Fitting a nanobody to a helix-turn-helix domain from Sphingomonadaceae

A helical glutamate sat at the heart of this site, where the starting nanobody met it with a salt bridge, a hydrogen bond and nonpolar contact. It belonged to the target, a helix-turn-helix type 11 domain-containing protein from Sphingomonadaceae, possibly represented here by just one domain. Nothing was measured in a lab: the structures were modelled, and every effect was judged from the predicted interface.

Target: MLSEIERIFPTNCNNVKIDIAAIVLARKNRSALFNEQYFTNKFWDIILLLYSHEINDLPIDSSAIAKQLEMSRTSVLRYLTALVNDDIVCAYDLKEEDCFDLARDNLSLTRRGFENAGIIVEQTRKIFSTIPAI

Starting nanobody: QVQLQESGGGLVQAGGSLRLSCAASGRTFDIYTMGWFRQAPGKEREFVAAVKLVADRTYNADSVKGRFTISRDNAKNTVSLQMNSLKPEDTAVYYCAAALRPSTDFSNFDYWGQGTQVTVSS

The predicted pose of the binder on its target:
Amino acid sequence: MLSEIERIFPTNCNNVKIDIAAIVLARKNRSALFNEQYFTNKFWDIILLLYSHEINDLPIDSSAIAKQLEMSRTSVLRYLTALVNDDIVCAYDLKEEDCFDLARDNLSLTRRGFENAGIIVEQTRKIFSTIPAI
Amino acid sequence: QVQLQESGGGLVQAGGSLRLSCAASGRTFDIYTMGWFRQAPGKEREFVAAVKLVADRTYNADSVKGRFTISRDNAKNTVSLQMNSLKPEDTAVYYCAAALRPSTDFSNFDYWGQGTQVTVSS
Repeated sequence: MLSEIERIFPTNCNNVKIDIAAIVLARKNRSALFNEQYFTNKFWDIILLLYSHEINDLPIDSSAIAKQLEMSRTSVLRYLTALVNDDIVCAYDLKEEDCFDLARDNLSLTRRGFENAGIIVEQTRKIFSTIPAI
Repeated sequence: QVQLQESGGGLVQAGGSLRLSCAASGRTFDIYTMGWFRQAPGKEREFVAAVKLVADRTYNADSVKGRFTISRDNAKNTVSLQMNSLKPEDTAVYYCAAALRPSTDFSNFDYWGQGTQVTVSS
């Protein structure tokens, strides 16, 4: 029993090394997915929050975003306006006859925003989930 | 700018099975949800099933739950509807539909196929 465990999970003489080149390359490649300004803390936090809410099927509005990220409502609306203008964020449940109201409507990533964020999330997961999760 | 093409309709005996397919073409990257609706003669069009392409989450109408399964081909924007334990009440024209925006009530689909007839004989 013990020797079978040791055979399946052999001792690794090398510690997990941080591959700085892989991190730098990932940072260079992400600008093809989003404008580099969206990787500042506040923009990226909003994108990740919307990503998480979409995978959990939980609509969220600007007031809830402000509360969860501990941001002023005015600041959240400024960041969201930029994301809407770049087609990264859209309205959830917007009907054809309604005008989009960024301050009131539930929000989601667009299809493009969701898929591009997912690529980065998966790259991050792979970098941080190797070896220690065994 | 999205075109939808259904296939797989036909005549089947009650209790039988049938598989519908829908292929999307055109500007398919923007599709958020694909779904199936049906319309029996003299009745309103009704929701059958949908899948969100972003999260691969599926939804079924109560009337077909446990009998119909919507699925997506990972390689293409193609969805299928596997229909099992078919009843005469399932007789209808089945439409594929695509939405560019997320919705909780599946009332806001932007593109529609031509429809395919499904007939379930008793």

Numbering runs sequentially along each chain, without an antibody scheme. The glutamate was the target's E54. The binder's CDR1 lay against it and the target's R111, CDR2 reached from the target's D57 to F114, and CDR3 followed a strand and loop from the target's C90 to L94. Each variant was built on the best design so far, the baseline, and all edits were to the binder.

The first variant paired F29→R in CDR1 with K52→S in CDR2. F29 had touched the target's R111 and R112, while K52 had formed salt bridges with its E54 and D57 and a hydrogen bond with Y92. The variant was predicted to bind more weakly and had no reliable pose. Serine probably could not replace lysine's reach and charge, and the new arginine may have been repelled by the target's arginines.

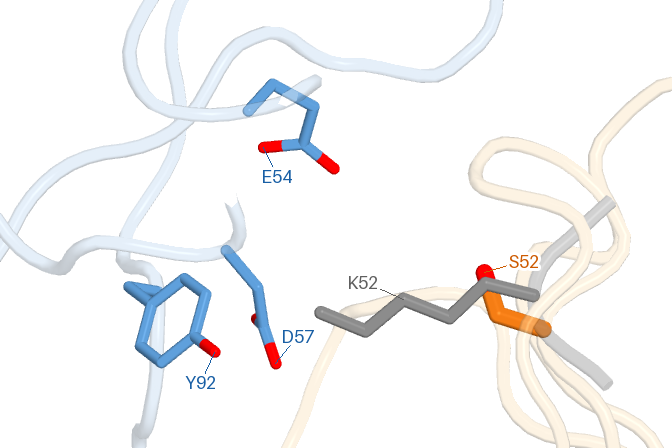
K52→S beside the target's E54, D57 and Y92, with the old side chain gray, the new one orange and target residues blue. Throughout, dashed lines are the polar contacts of just the one model drawn; the text goes by what most predictions agree on, which may be fewer bonds.

D30→Y in CDR1 came with R101→N in CDR3. D30 had no steady partner, and R101 only grazed the target's L94. The pair came out far behind in the prediction, with no trustworthy placement. Such sparse contacts did not explain the loss.

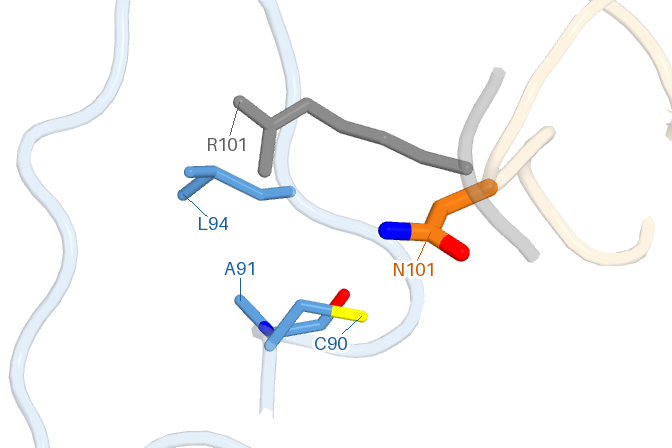
R101→N, laid onto the earlier pose, with the target's C90, A91 and L94.

Next came A55→L in CDR2 and S103→M in CDR3. A55 had brushed the target's F114, and S103 had hydrogen-bonded to its D93. This variant was predicted to bind much more tightly and became the baseline. L55 rested against the target's I55 and F114, while M103 only skimmed Y92 and D93. The binder's Y32, R57 and R101 also gained contacts, with the target's T110, E54 backbone and L94 respectively. Leucine plausibly covered a greasy patch that alanine was too short to fill, though it was not tested alone.

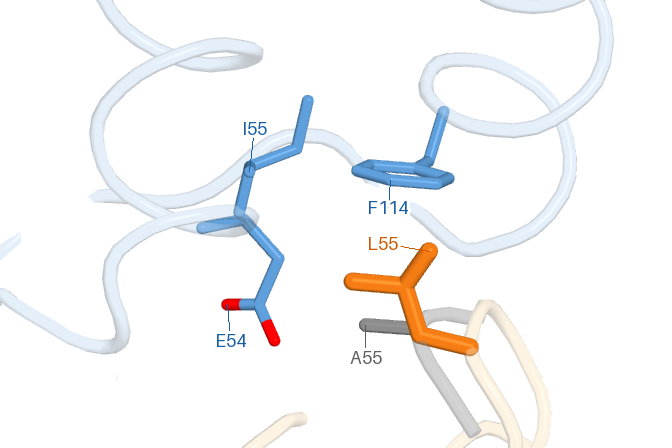
A55→L with the target's E54, I55 and F114.

T28→S and I31→E in CDR1 were combined with R57→Y in CDR2. T28 and I31 had made backbone hydrogen bonds to the target's R111. R57 had formed a salt bridge with the target's D57 and hydrogen bonds to the backbone of E54 and I55. The edits were predicted to impair binding severely, and the pose became uncertain. Backbone bonds can survive a side-chain swap, so losing arginine's charge and donors was the more obvious suspect.

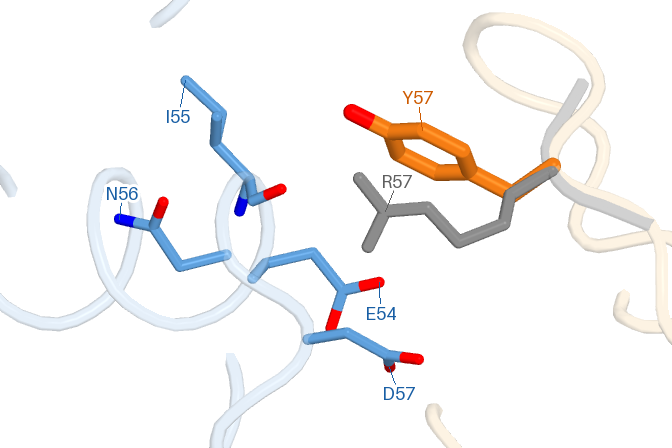
R57→Y, laid onto the earlier pose, with the target's E54, I55, N56 and D57.

Another variant introduced two aromatics, K52→Y and R101→W. K52 had still bridged the target's E54 and D57, and R101 had leaned on its L94. The result fell far behind in the prediction and could not be placed with confidence. Like serine, tyrosine offered no positive charge to the acidic pair, and tryptophan may have crowded CDR3.

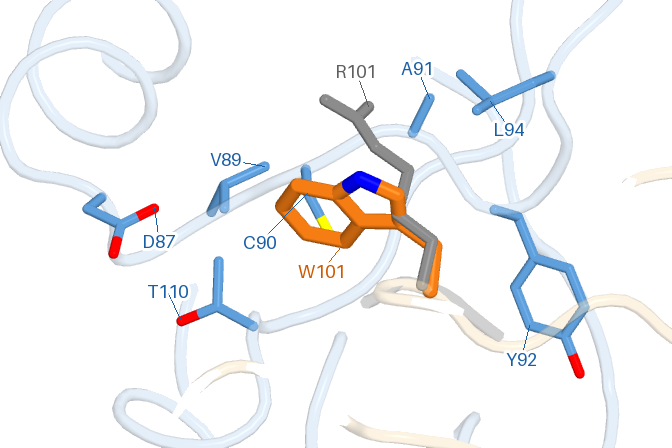
R101→W, laid onto the earlier pose, with the target's D87, V89 to Y92, L94 and T110.

Y59→Q in CDR2 and R101→G replaced a hydrogen-bond partner of the target's D57 and the side chain lying on its L94. Predicted binding was much weaker, with no dependable pose. Glutamine can donate a hydrogen bond but perhaps lacked tyrosine's reach, and glycine left nothing to cover the leucine.

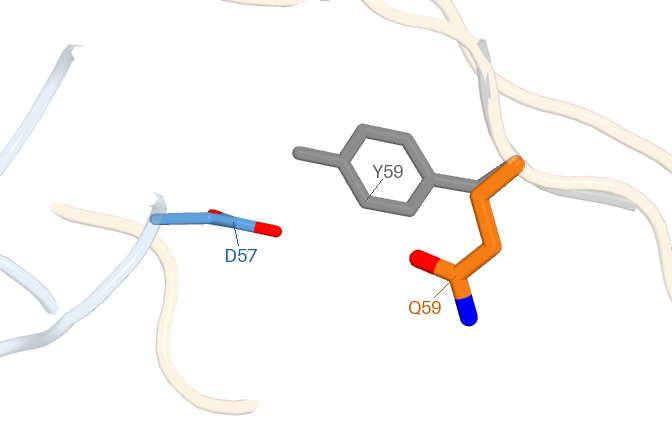
Y59→Q, laid onto the earlier pose, with the target's D57.

I31→G and R57→S shrank the residues bonded to the target's R111 and to its E54, I55 and D57. This variant also came out far behind in the prediction, without a settled pose. Serine, like tyrosine, could not supply the salt bridge, and glycine may have loosened CDR1.

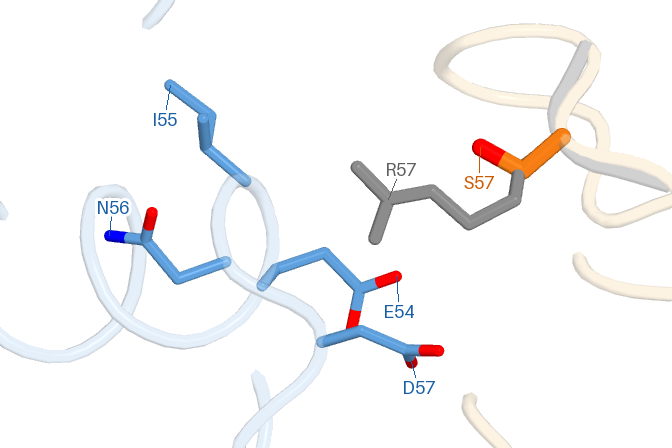
R57→S, laid onto the earlier pose, with the target's E54, I55, N56 and D57.

Y32→P in CDR1 was tried with N108→F in CDR3. Y32 had hydrogen-bonded to the target's E54 and nestled against T110 and R111, while N108 had bonded to the backbone of the target's L94. The pair was predicted to impair binding heavily, leaving the arrangement unresolved. Neither new side chain can hydrogen-bond, and proline may also have distorted CDR1.

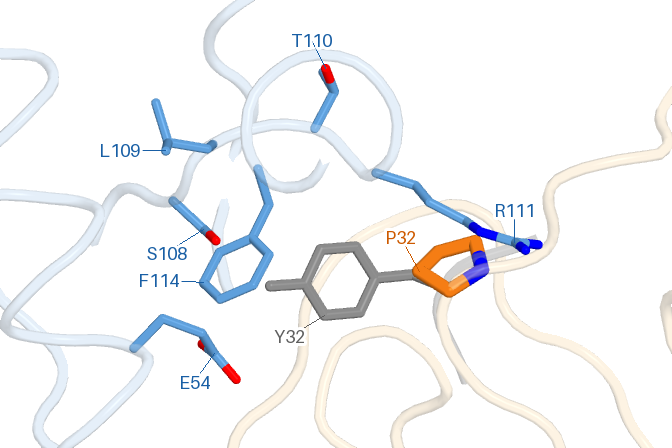
Y32→P, laid onto the earlier pose, with the target's E54, S108 to R111 and F114.

Within CDR3, P102→M accompanied T104→L. P102 had sat against the target's Y92 and S108, and T104 had held its D93 through backbone and side-chain hydrogen bonds. The variant was predicted to bind far more weakly, and no convincing pose emerged. The loop had probably lost useful rigidity along with a polar partner for the aspartate.

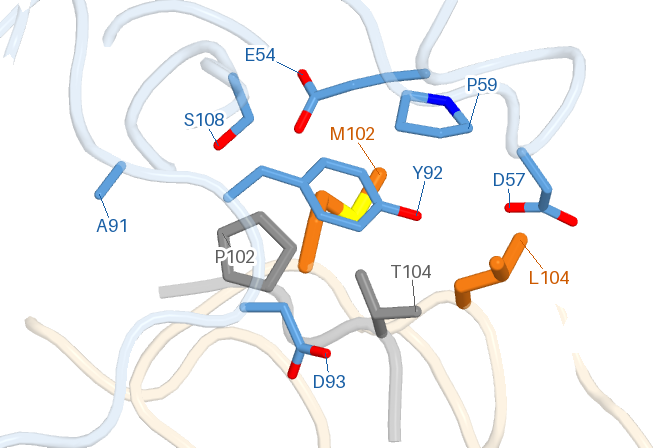
P102→M and T104→L among target residues including Y92, D93 and S108.

R101→K, M103→S and F109→P all fell in CDR3. R101 had touched the target's L94, M103 had lightly met Y92 and D93, and F109 had no lasting contact. Together they came out far behind in the prediction, with the pose in doubt. Serine merely restored the starting residue, so suspicion fell more on proline bending the loop or lysine standing in poorly for arginine.

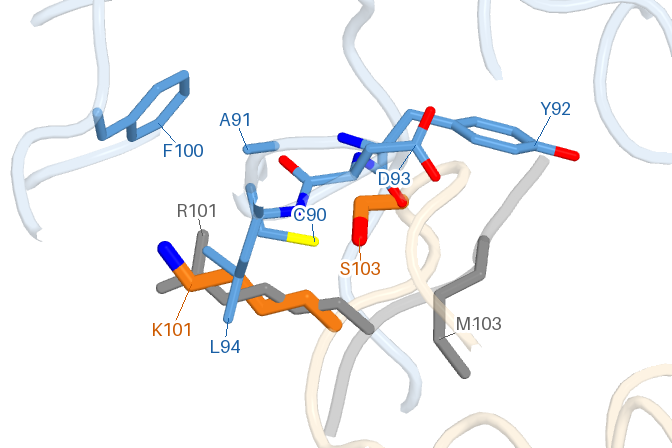
R101→K and M103→S, laid onto the earlier pose, with the target's C90 to L94 and F100.

D30→I and N108→V put branched nonpolar residues where D30 had sat near the target's like-charged D87 and N108 had bonded to its L94 backbone. The prediction was for much weaker binding, and gave no credible pose. Any relief of repulsion was apparently outweighed, perhaps because valine, like phenylalanine, could not keep the hydrogen bond.

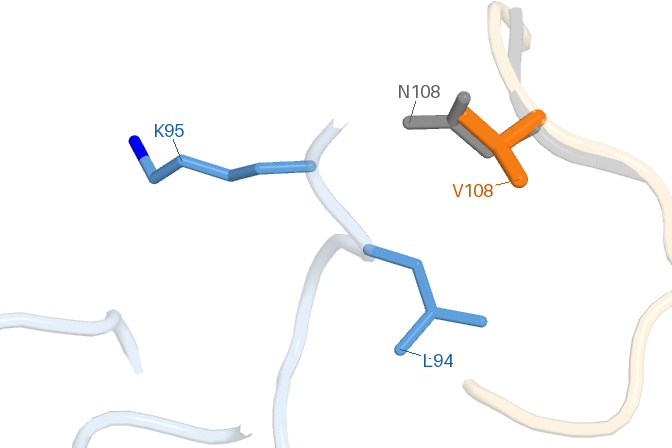
N108→V, laid onto the earlier pose, with the target's L94 and K95.

P102→L and M103→I changed neighbours that had contacted the target's Y92 and S108 and, faintly, its Y92 and D93. They were predicted to impair binding greatly, and placement was unreliable. As with methionine, leucine may have lacked the compact, rigid shape of proline.

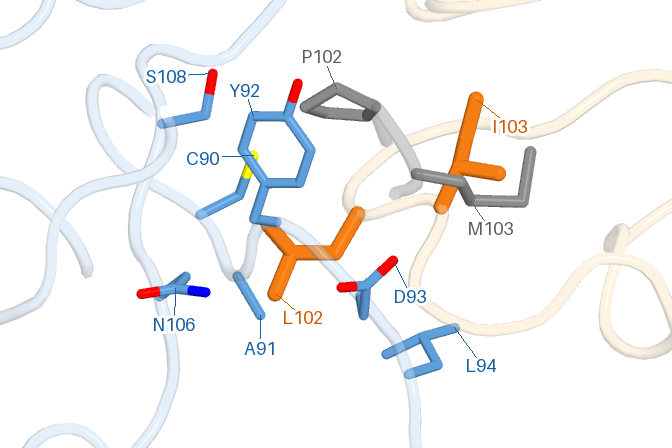
P102→L and M103→I, laid onto the earlier pose, with the target's C90 to L94, N106 and S108.

I31→L and Y32→F were conservative swaps in CDR1. I31 had bonded through its backbone to the target's R111, and Y32 through its hydroxyl to E54. The variant landed far behind in the prediction, lacking a firm pose. Since phenylalanine kept the ring, the missing hydroxyl was a likely cause, although the leucine could have contributed.

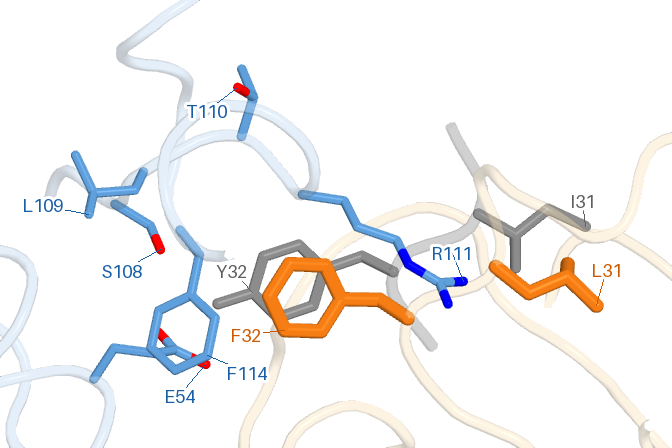
Y32→F and I31→L with the target's E54, S108 to R111 and F114.

F29→E, L55→V and M103→G spanned all three loops. F29 had by now only grazed the target's R111, L55 had covered I55 and F114, and M103 had skimmed Y92 and D93. The combination was predicted to bind more weakly. E29 stayed marginal, G103 made a backbone-to-backbone hydrogen bond with the target's Y92, and V55 kept F114 but lost I55. The binder's V54 gained the target's E115, but its L53 left R111, and T104 and N108 lost hydrogen bonds to the target's D93 and L94. Valine was probably too short to span the nonpolar patch.

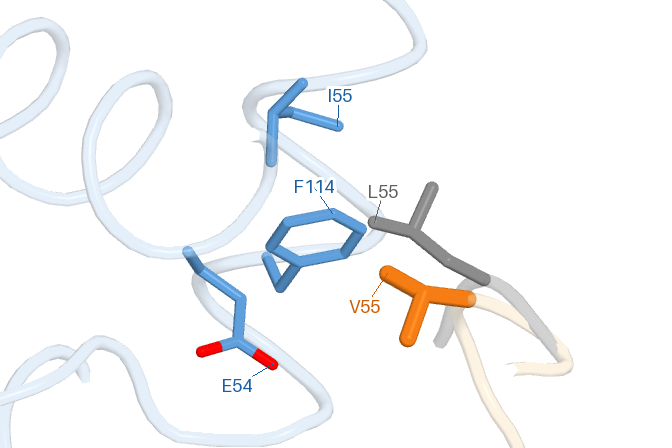
L55→V with the target's E54, I55 and F114.

V54→T in CDR2 was paired with R101→Y. The binder's V54 had pressed against the target's E54, R111 and F114, and R101 against L94. Much weaker binding was predicted, with no clear pose. Threonine may have put a hydroxyl where F114 suited a methyl. Every replacement of R101 had fared badly, though always alongside other edits.

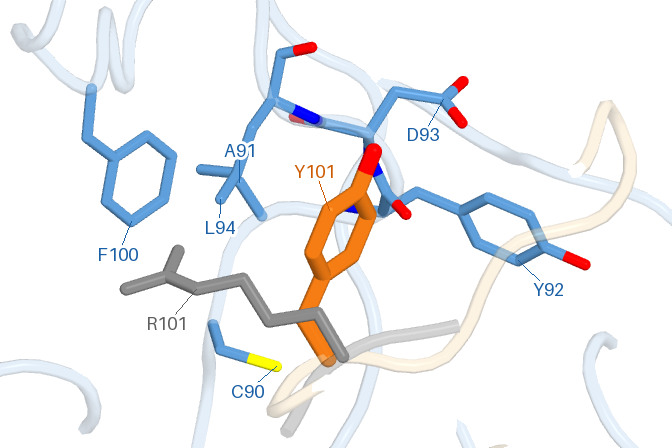
R101→Y, laid onto the earlier pose, with the target's C90 to L94 and F100.

M103→G returned with D105→N, also in CDR3. M103 had made only glancing contact, and D105 had sat close to the target's like-charged D93. This pair came out ahead in the prediction and was carried forward. G103 again bonded to the backbone of the target's Y92, and N105 lay against D93 and hydrogen-bonded to it. The binder's T28 and L53 let go of the target's R111, and T104 lost a bond to D93. The amide probably turned repulsion into attraction, while glycine may have let the backbones approach.

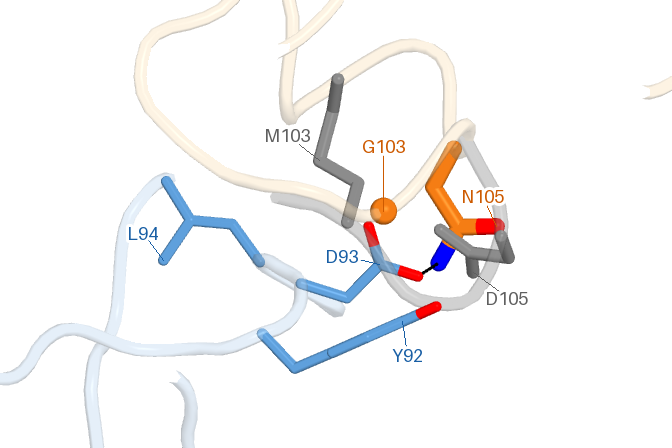
D105→N and M103→G, with the old binder laid onto the new pose, beside the target's Y92, D93 and L94.

On that baseline, F29→E joined the CDR3 edits S107→A and N108→T. F29 had brushed the target's R111, S107 and N108 had both bonded to its L94 backbone, and N108 had also bonded to D93. The edits were predicted to improve binding and were kept. A107 traded its hydrogen bond for packing against the target's L94 and E96, T108 preserved the bonds to D93 and L94, and E29 remained peripheral. Threonine's hydroxyl plausibly did what valine and phenylalanine could not, but no edit was isolated. With E29 and G103 both in the baseline, L55→V looked the likeliest cause of that earlier setback.

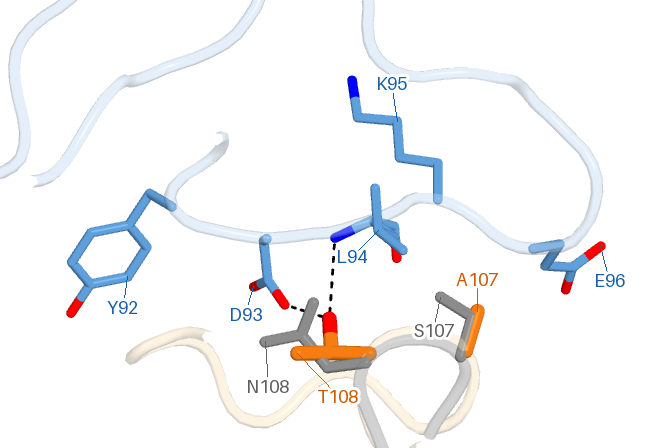
S107→A and N108→T with the target's Y92 to E96.

L100→T and P102→A altered CDR3 where L100 had just reached the target's C90 and P102 had rested on Y92 and S108. The variant came out far behind in the prediction. Neither new residue held a steady contact, suggesting again that proline's ring supplied both packing and loop shape.

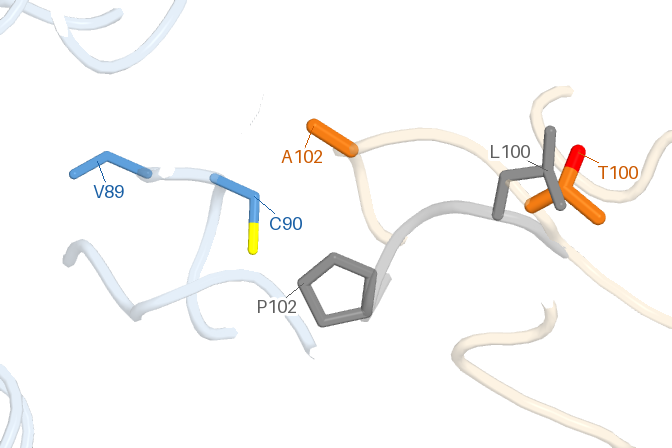
P102→A and L100→T, with the old binder laid onto the new pose, beside the target's V89 and C90.

The best design overall carried F29→E, A55→L, S103→G, D105→N, S107→A and N108→T. It was predicted to bind much more tightly than the start, with a confidently modelled interface.

Final nanobody: QVQLQESGGGLVQAGGSLRLSCAASGRTEDIYTMGWFRQAPGKEREFVAAVKLVLDRTYNADSVKGRFTISRDNAKNTVSLQMNSLKPEDTAVYYCAAALRPGTNFATFDYWGQGTQVTVSS

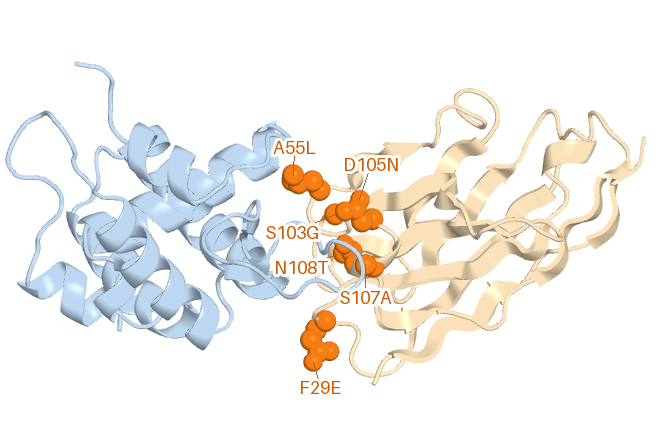
The final complex, with the target pale blue, the binder pale orange and side chains that differ from the start as orange spheres.

Against the target's acidic E54 and D57, the predictions favored positive charges and hydrogen-bond donors: K52, R57 and the hydroxyls of Y32 and Y59. The target's I55 and F114 suited nonpolar cover, from leucine at binder position 55 with V54 beside it, and its R111 was met by the backbone of the binder's I31. Along the target's 91 to 96 stretch, the predictions favored keeping R101 and P102, with glycine at 103 for backbone pairing, a neutral amide at 105, alanine at 107 and a small polar side chain at 108.

Because edits always came in groups, these preferences remain inferences. The predictions argued against removing the charges at binder positions 52 and 57, losing either tyrosine, shortening L55, replacing R101 or P102, making 108 nonpolar, or leaving an acid facing the target's D93.